A surface of helices and loops poses a chemical problem: a binder must cover its oily groups without stranding the polar ones that give up water. Here a nanobody faces such a site on a putative Se/S carrier protein-like domain-containing protein from Clostridia.

Target: MKENKTFLATFLSVSHAVKFEKVLKQAGYYTYSIPVPREISSSCGIAVRFTGESTDFIEGFVKTHKLQMDRLYEVKENEDTGKKSYMLISDKP

Starting nanobody: QVKLQQSGGGLVQPGGSLRLSCAASESFSGNHAMGWYRQAPGNQRELVATILSDGSAVYADSVKGRFTISRDNAKNTVYLQMNNLEPGDTAVYYCNLRVLRSSGYTENYWGQGTQVTVSS

The predicted pose of the binder on its target:
């Protein structure tokens, strides 16, 4: 089995983020909200961080629950420095 | 330790149907999802269908309209009815139970897998 990966979703509104987090929690994913990292946006906002093996499931969840996500990133951490980097996966679901 | 008992699967001709079952050894009242992923040789494991703790179902686009997931809460069992099967549905199907514990960590349980082969 693949190791768990960390992903970050961004949203155009707080209500979209809250719904996304709720649905993922209902599906058993470890999720929590954080401020959008400055590495990916200079504007304030809320992002949802979650873990999983992949993001293949996201499209089905977005369609079924009518979730409105802006962008989706994979979070990579440099093992030597602990610095996080964000690799864009999708602009829209 | 939660155990998942899978049943069903096998060989079927294109256009045929199969029903998979997966029984969990215990019940869960909190946030959880139970369903199926599948993996064909050379491919990554992909979501097929899962049912969430609120009873809603989520499907991969490739199976929507052909597969139906359902749950019997009294038996802690989920079922996947697979209709109009295509050769592209050939894969090992794994039952999955994902549980978010109140302490904030996720537990993942997997069945042993069952082969579904769609071939003439």
């Amino acid at each position: 089995m693949k190791e768990n990966k960390t992903f970050l979703a961004t949203f155009l509104s707080v209500s979209h983020a809250v719904k996304f987090e709720k649905v993922l929690k209902q599906a058993g994913y470890y999720t929590y909200s954080i401020p959008v990292p400055r590495e990916i946006s200079s504007s304030c906002g809320i992002a949802v961080r979650f873990t999983g093996e992949s993001t293949d499931f996201i499209e089905g969840f977005v369609k079924t629950h009518k979730l409105q996500m802006d962008r989706l990133y994979e979070v990579k951490e440099n093992e030597d420095t602990g610095k996080k980097s964000y690799m864009l996966i999708s602009d829209k679901p | 330790q939660v155990k998942l008992q899978q049943s069903g699967g096998g060989l079927v001709q294109p256009g045929g149907s199969l029903r998979l079952s997966c029984a969990a050894s215990e019940s869960f009242s909190g946030n959880h999802a139970m369903g199926w992923y599948r993996q064909a040789p050379g491919n990554q494991r992909e979501l097929v269908a899962t049912i969430l703790s609120d009873g809603s179902a989520v499907y991969a686009d490739s199976v929507k309209g052909r597969f139906t997931i359902s749950r019997d809460n009294a038996k802690n069992t989920v079922y996947l009815q697979m209709n109009n099967l295509e050769p592209g549905d050939t894969a090992v199907y794994y039952c999955n139970l994902r549980v978010l514990r109140s302490s904030g960590y996720t537990e993942n349980y997997w069945g042993q897998g069952t082969q579904v082969t769609v071939s003439s």

Every structure and binding effect here is a computational judgment, not a measurement. Numbering is sequential along each chain, with no antibody scheme. Each candidate alters one binder residue in the current lead, initially the starting nanobody.

## L100→F

In brief, what does L100→F do to binding?

Prediction: A large decline. Binder L100, in CDR3, lies against target K25, G28, Y29 and Y30. Phenylalanine yields no reliable pose, perhaps because its ring is too bulky here.

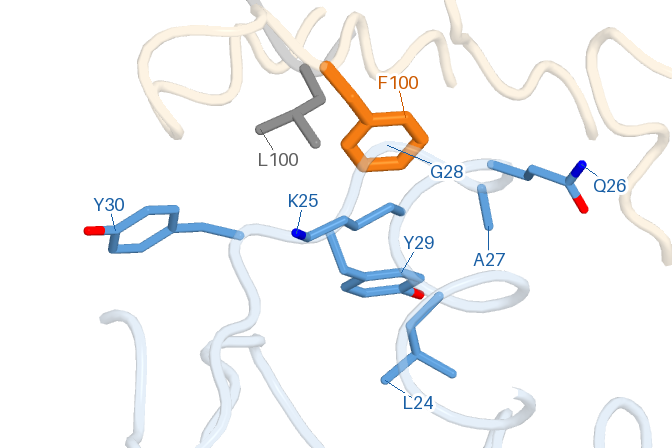
L100→F overlaid on the earlier pose near target L24–Y30, with the old side chain gray, the new one orange and the target blue. Each close-up shows one of several predicted models, with close polar atoms joined by dashes; some don't hold up in repeat predictions, and the text doesn't count them.

## T106→S

Does T106→S help or harm binding?

Prediction: Neither, really. Binder T106, in CDR3, hydrogen-bonds to the backbone of target G28 and Y30. Serine keeps the G28 bond and rests against Y30, so threonine's methyl seems dispensable in this pose. The lead keeps threonine.

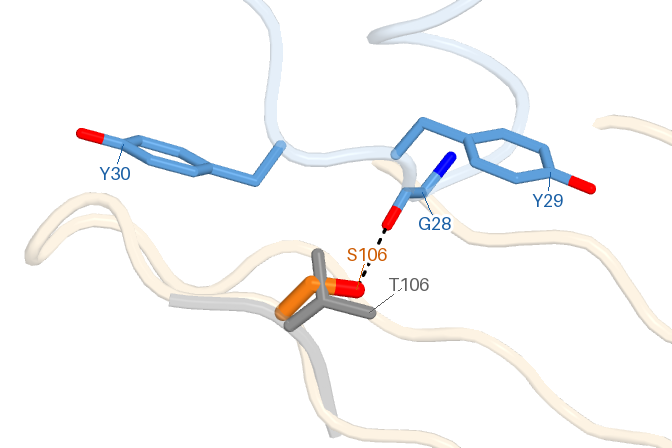
T106→S beside target G28, Y29 and Y30.

## L100→T

With only L100→T changed, would binding stay the same?

Prediction: No, it would increase. Threonine gives up leucine's contact with target K25 but hydrogen-bonds to the backbone of G28 and Y29, while still touching Y30. A small hydroxyl side chain plausibly suits this exposed loop backbone. The pose also shifts, bringing binder Y37 onto target F57 and binder Q44 to target D56. This becomes the current lead.

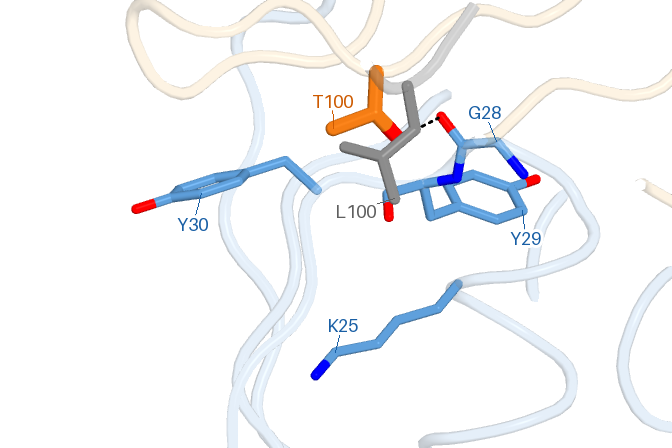
L100→T beside target K25, G28, Y29 and Y30.

## N31→R

Does N31→R leave less affinity than the current lead has?

Prediction: Yes, much less. Both side chains at this CDR1 position touch target K25, so arginine may suffer from putting positive charge beside lysine. Binder Q44 also loses its hydrogen bond to target D56.

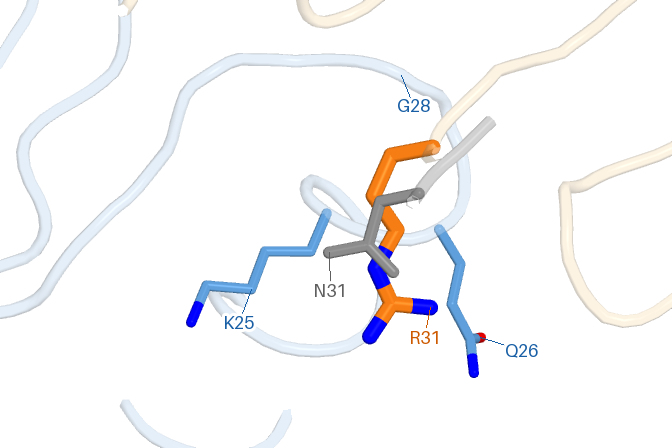
N31→R near target K25, Q26 and G28.

## R98→K

How would you sum up the effect of R98→K?

Prediction: A steep decline. Binder R98, in CDR3, hydrogen-bonds to the backbone of target A27, lies against G28 and Y29, and forms a salt bridge with E53. Lysine preserves the charge but gives no dependable pose, suggesting that arginine's flat, multi-donor guanidinium group matters.

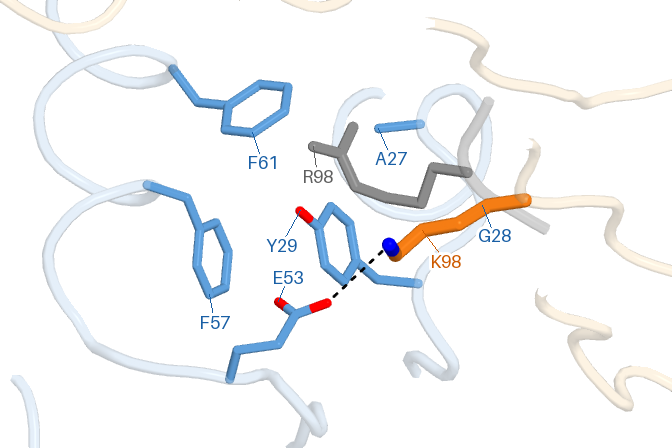
R98→K near target A27, G28, Y29 and E53.

## L52→S

Is L52→S helpful or harmful?

Prediction: Neither to speak of. Binder L52, in CDR2, contacts target Q26, A27 and H65, whereas serine only grazes the first two. A new hydrogen bond from binder N31 to the backbone of target K25 may compensate. Leucine stays.

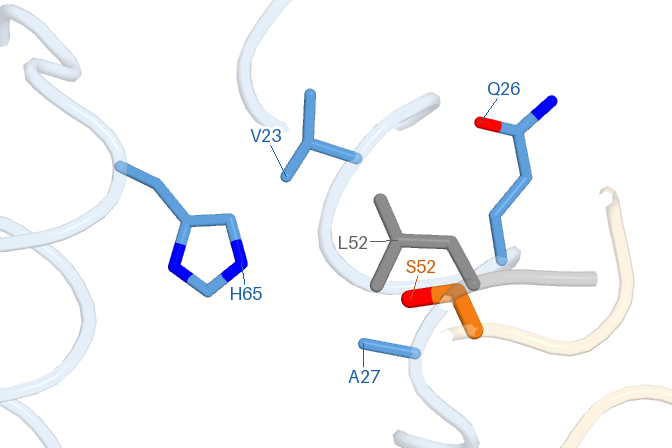
L52→S near target Q26, A27 and H65.

## V58→Y

If V58→Y were the only difference, would binding hold steady?

Prediction: No, it would rise. Valine at this CDR2 position touches target T64 and H65, tyrosine only H65. Binder T50 also gains packing and a hydrogen bond with H65, so the aromatic ring may help seat CDR2 against the histidine. The current lead now carries T100 and Y58.

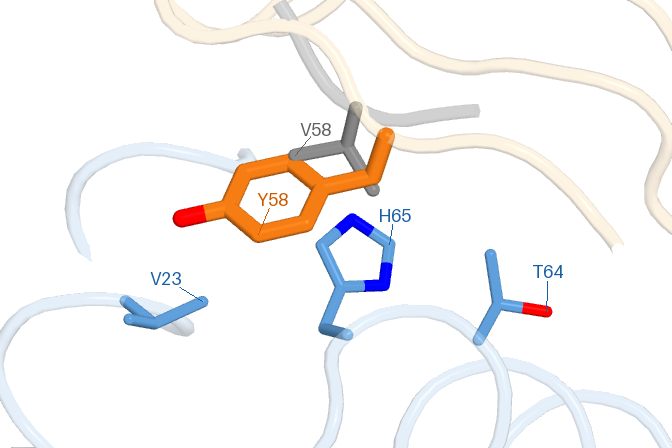
V58→Y near target T64 and H65.

## Y58→S

Does the Y58→S candidate retain less affinity?

Prediction: Yes, less. Serine touches target T64 and H65 and even hydrogen-bonds to H65, but binder T50 stops packing there. A hydroxyl alone apparently cannot replace the ring.

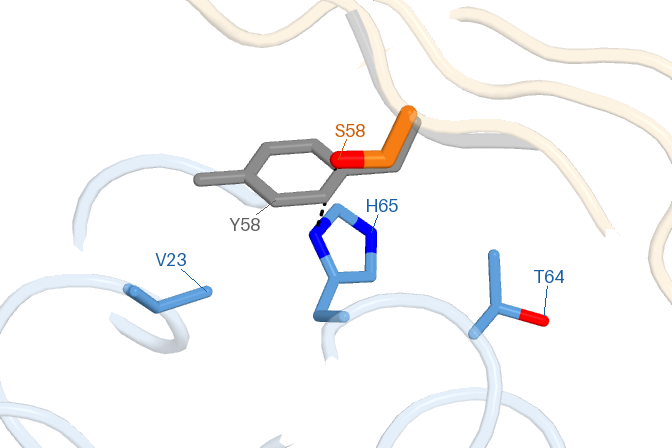
Y58→S near target T64 and H65.

## G104→R

What follows from G104→R?

Prediction: A large decline. Glycine in CDR3 just brushes target Y30 and T51. Arginine packs against Y30 and hydrogen-bonds to it, but binder Y105 leaves target N4 and binder R45 leaves target F57. The loop may need glycine's flexibility, though the contacts do not settle this.

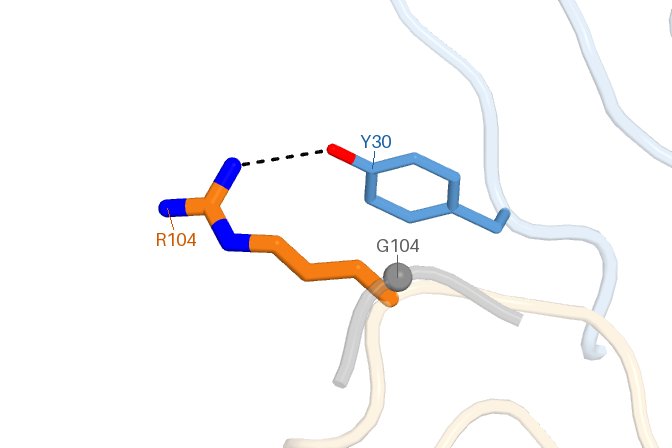
G104→R beside target Y30.

## R98→D

Does R98→D aid or hinder binding?

Prediction: It hinders it severely. Arginine's contacts with target A27, G28 and Y29 give way to no trustworthy pose. Aspartate is short, cannot donate hydrogen bonds to backbone carbonyls, and may repel target E53.

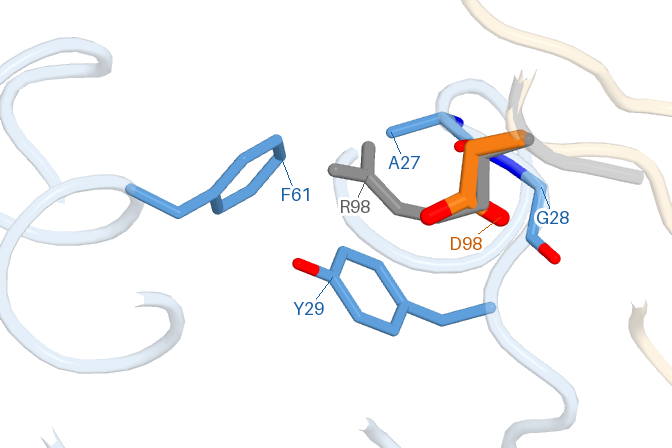
R98→D overlaid on the earlier pose near target A27, G28 and Y29.

## Y58→L

Would Y58→L alone leave binding unchanged?

Prediction: No, it would decrease. Leucine touches target T64 as well as H65, but binder T50 loses both its packing and its hydrogen bond with H65. Hydrophobicity by itself seems insufficient.

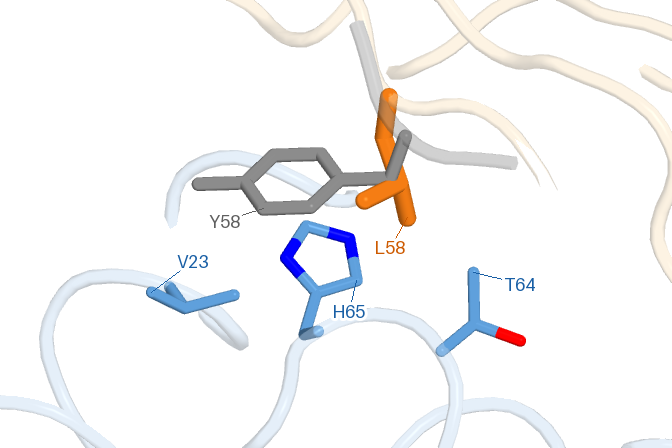
Y58→L near target T64 and H65.

## Y58→M

Is affinity lower with Y58→M than in the current lead?

Prediction: Yes, far lower. Methionine reaches target F61, T64 and H65, yet binder T50 again loses H65, and binder L47 loses target T64. The flexible chain may unsettle its neighbors despite touching more of the target than tyrosine does.

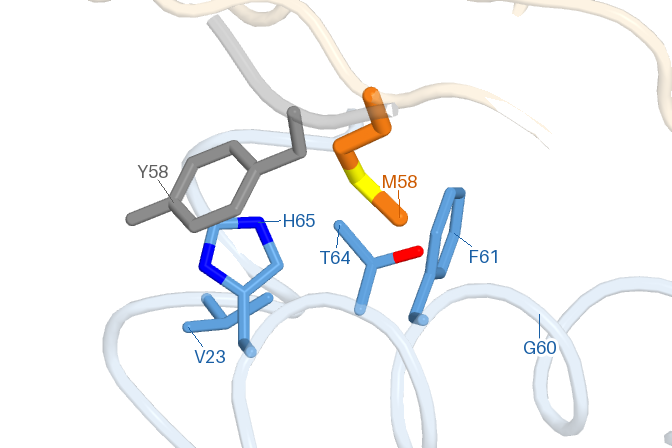
Y58→M near target F61, T64 and H65.

## R98→H

Briefly, how does R98→H affect binding?

Prediction: A sharp decline. Histidine lies against target Y29 and hydrogen-bonds to it, but lacks arginine's contact with G28 and bond to the A27 backbone. Like lysine and aspartate, it probably cannot match arginine's combination of reach and hydrogen-bond donors.

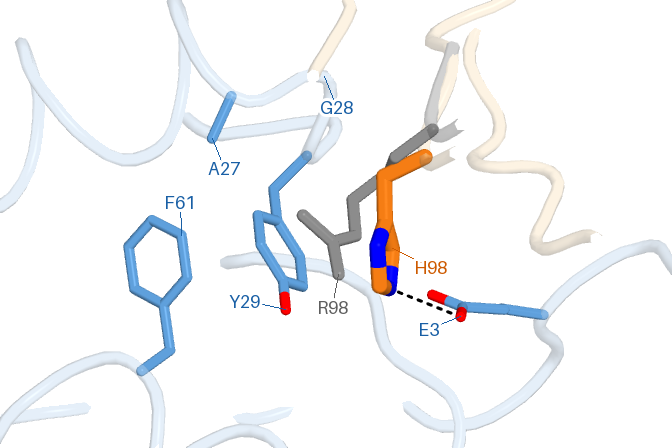
R98→H near target A27, G28 and Y29.

## T106→Y

Does T106→Y help or harm?

Prediction: It harms. In the current lead, binder T106 hydrogen-bonds to target N4, Y30 and T51. Tyrosine spreads across N4, Y29, T51, G52 and E53 and makes bonds of its own, but loses those to Y30 and T51. A compact hydroxyl residue seems to fit better.

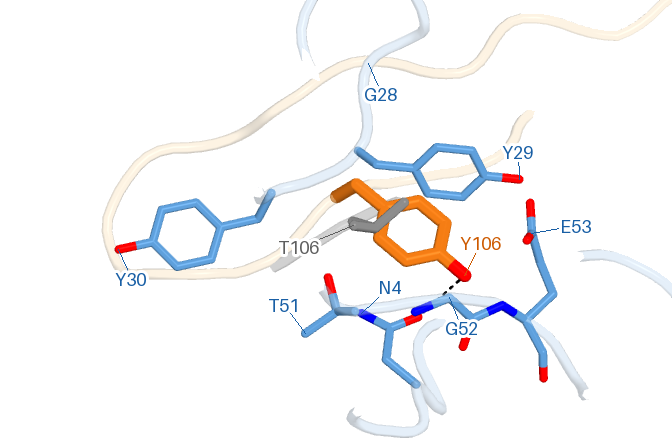
T106→Y among target N4, Y29, Y30, T51, G52 and E53.

## T50→R

Would binding stay level with T50→R as the sole change?

Prediction: No, it would fall steeply. Binder T50, in CDR2, packs against target H65 and hydrogen-bonds to it. Arginine produces no credible pose, possibly because a long, charged chain has no room there.

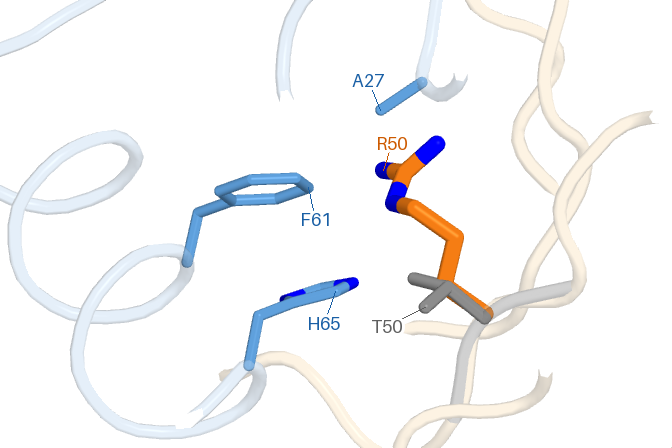
T50→R overlaid on the earlier pose near target A27, F61 and H65.

## T100→L

Does T100→L retain less affinity than the current lead?

Prediction: Yes, much less. The restored leucine touches target G28, Y29 and Y30 but makes none of threonine's bonds to their backbone, and binder T106 loses bonds to target Y30 and T51. This supports the inference that position 100 needs a small polar group.

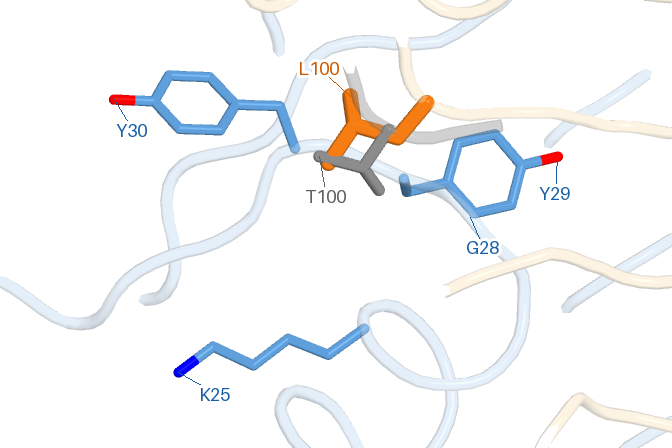
T100→L beside target K25, G28, Y29 and Y30.

## S53→I

What does S53→I do to binding?

Prediction: Improvement. Binder S53, in CDR2, makes two hydrogen bonds to the backbone of target Q26. Isoleucine keeps the backbone-to-backbone one and trades the other for packing against Q26, which may be the more useful contact. Elsewhere, binder T106 swaps a backbone bond to target N4 for one to E3, and binder R98 regains its salt bridge with target E53. This substitution is kept.

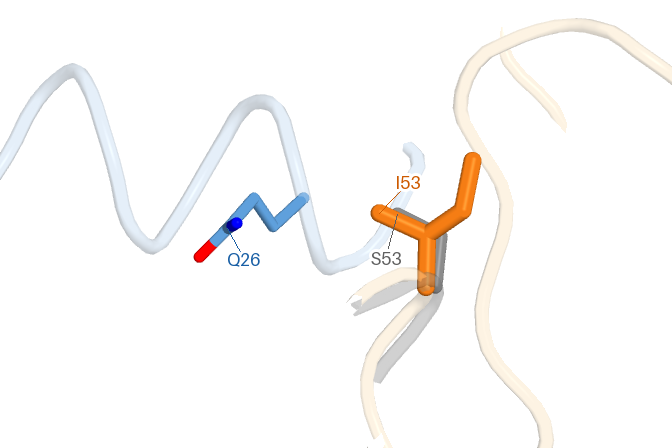
S53→I beside target Q26.

## What the target asks for

The best design combines L100→T + V58→Y + S53→I. It has a confidently modelled interface and is predicted to bind far better than the starting nanobody.

Final nanobody: QVKLQQSGGGLVQPGGSLRLSCAASESFSGNHAMGWYRQAPGNQRELVATILIDGSAYYADSVKGRFTISRDNAKNTVYLQMNNLEPGDTAVYYCNLRVTRSSGYTENYWGQGTQVTVSS

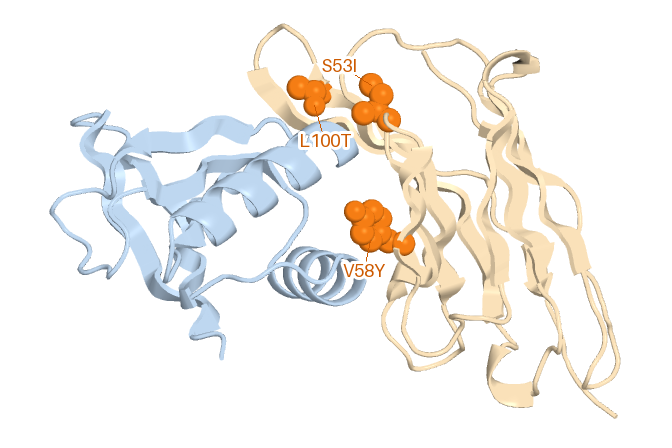
The final complex, with the target pale blue, the binder pale orange and the substituted side chains as orange spheres.

The predictions favor a CDR3 that hydrogen-bonds to the target's backbone from A27 to Y30. That means arginine at binder position 98, threonine at 100, and a small hydroxyl residue at 106, which also reaches target T51. Glycine is preferred to arginine at 104.

In CDR2, they favor tyrosine at 58 and threonine at 50 against target H65, and isoleucine at 53 against target Q26. Position 52 tolerates either leucine or serine. Binder framework residues Y37, W110 and L47 cover target F57 and F61, though none of the three is varied here.

The predictions argue against hydrophobic bulk at binder position 100, tyrosine at 106, arginine at 31 or 50, and any of the tested replacements for R98 or Y58. Touching more of the target is not enough, as several candidates do so and are still predicted to bind more weakly.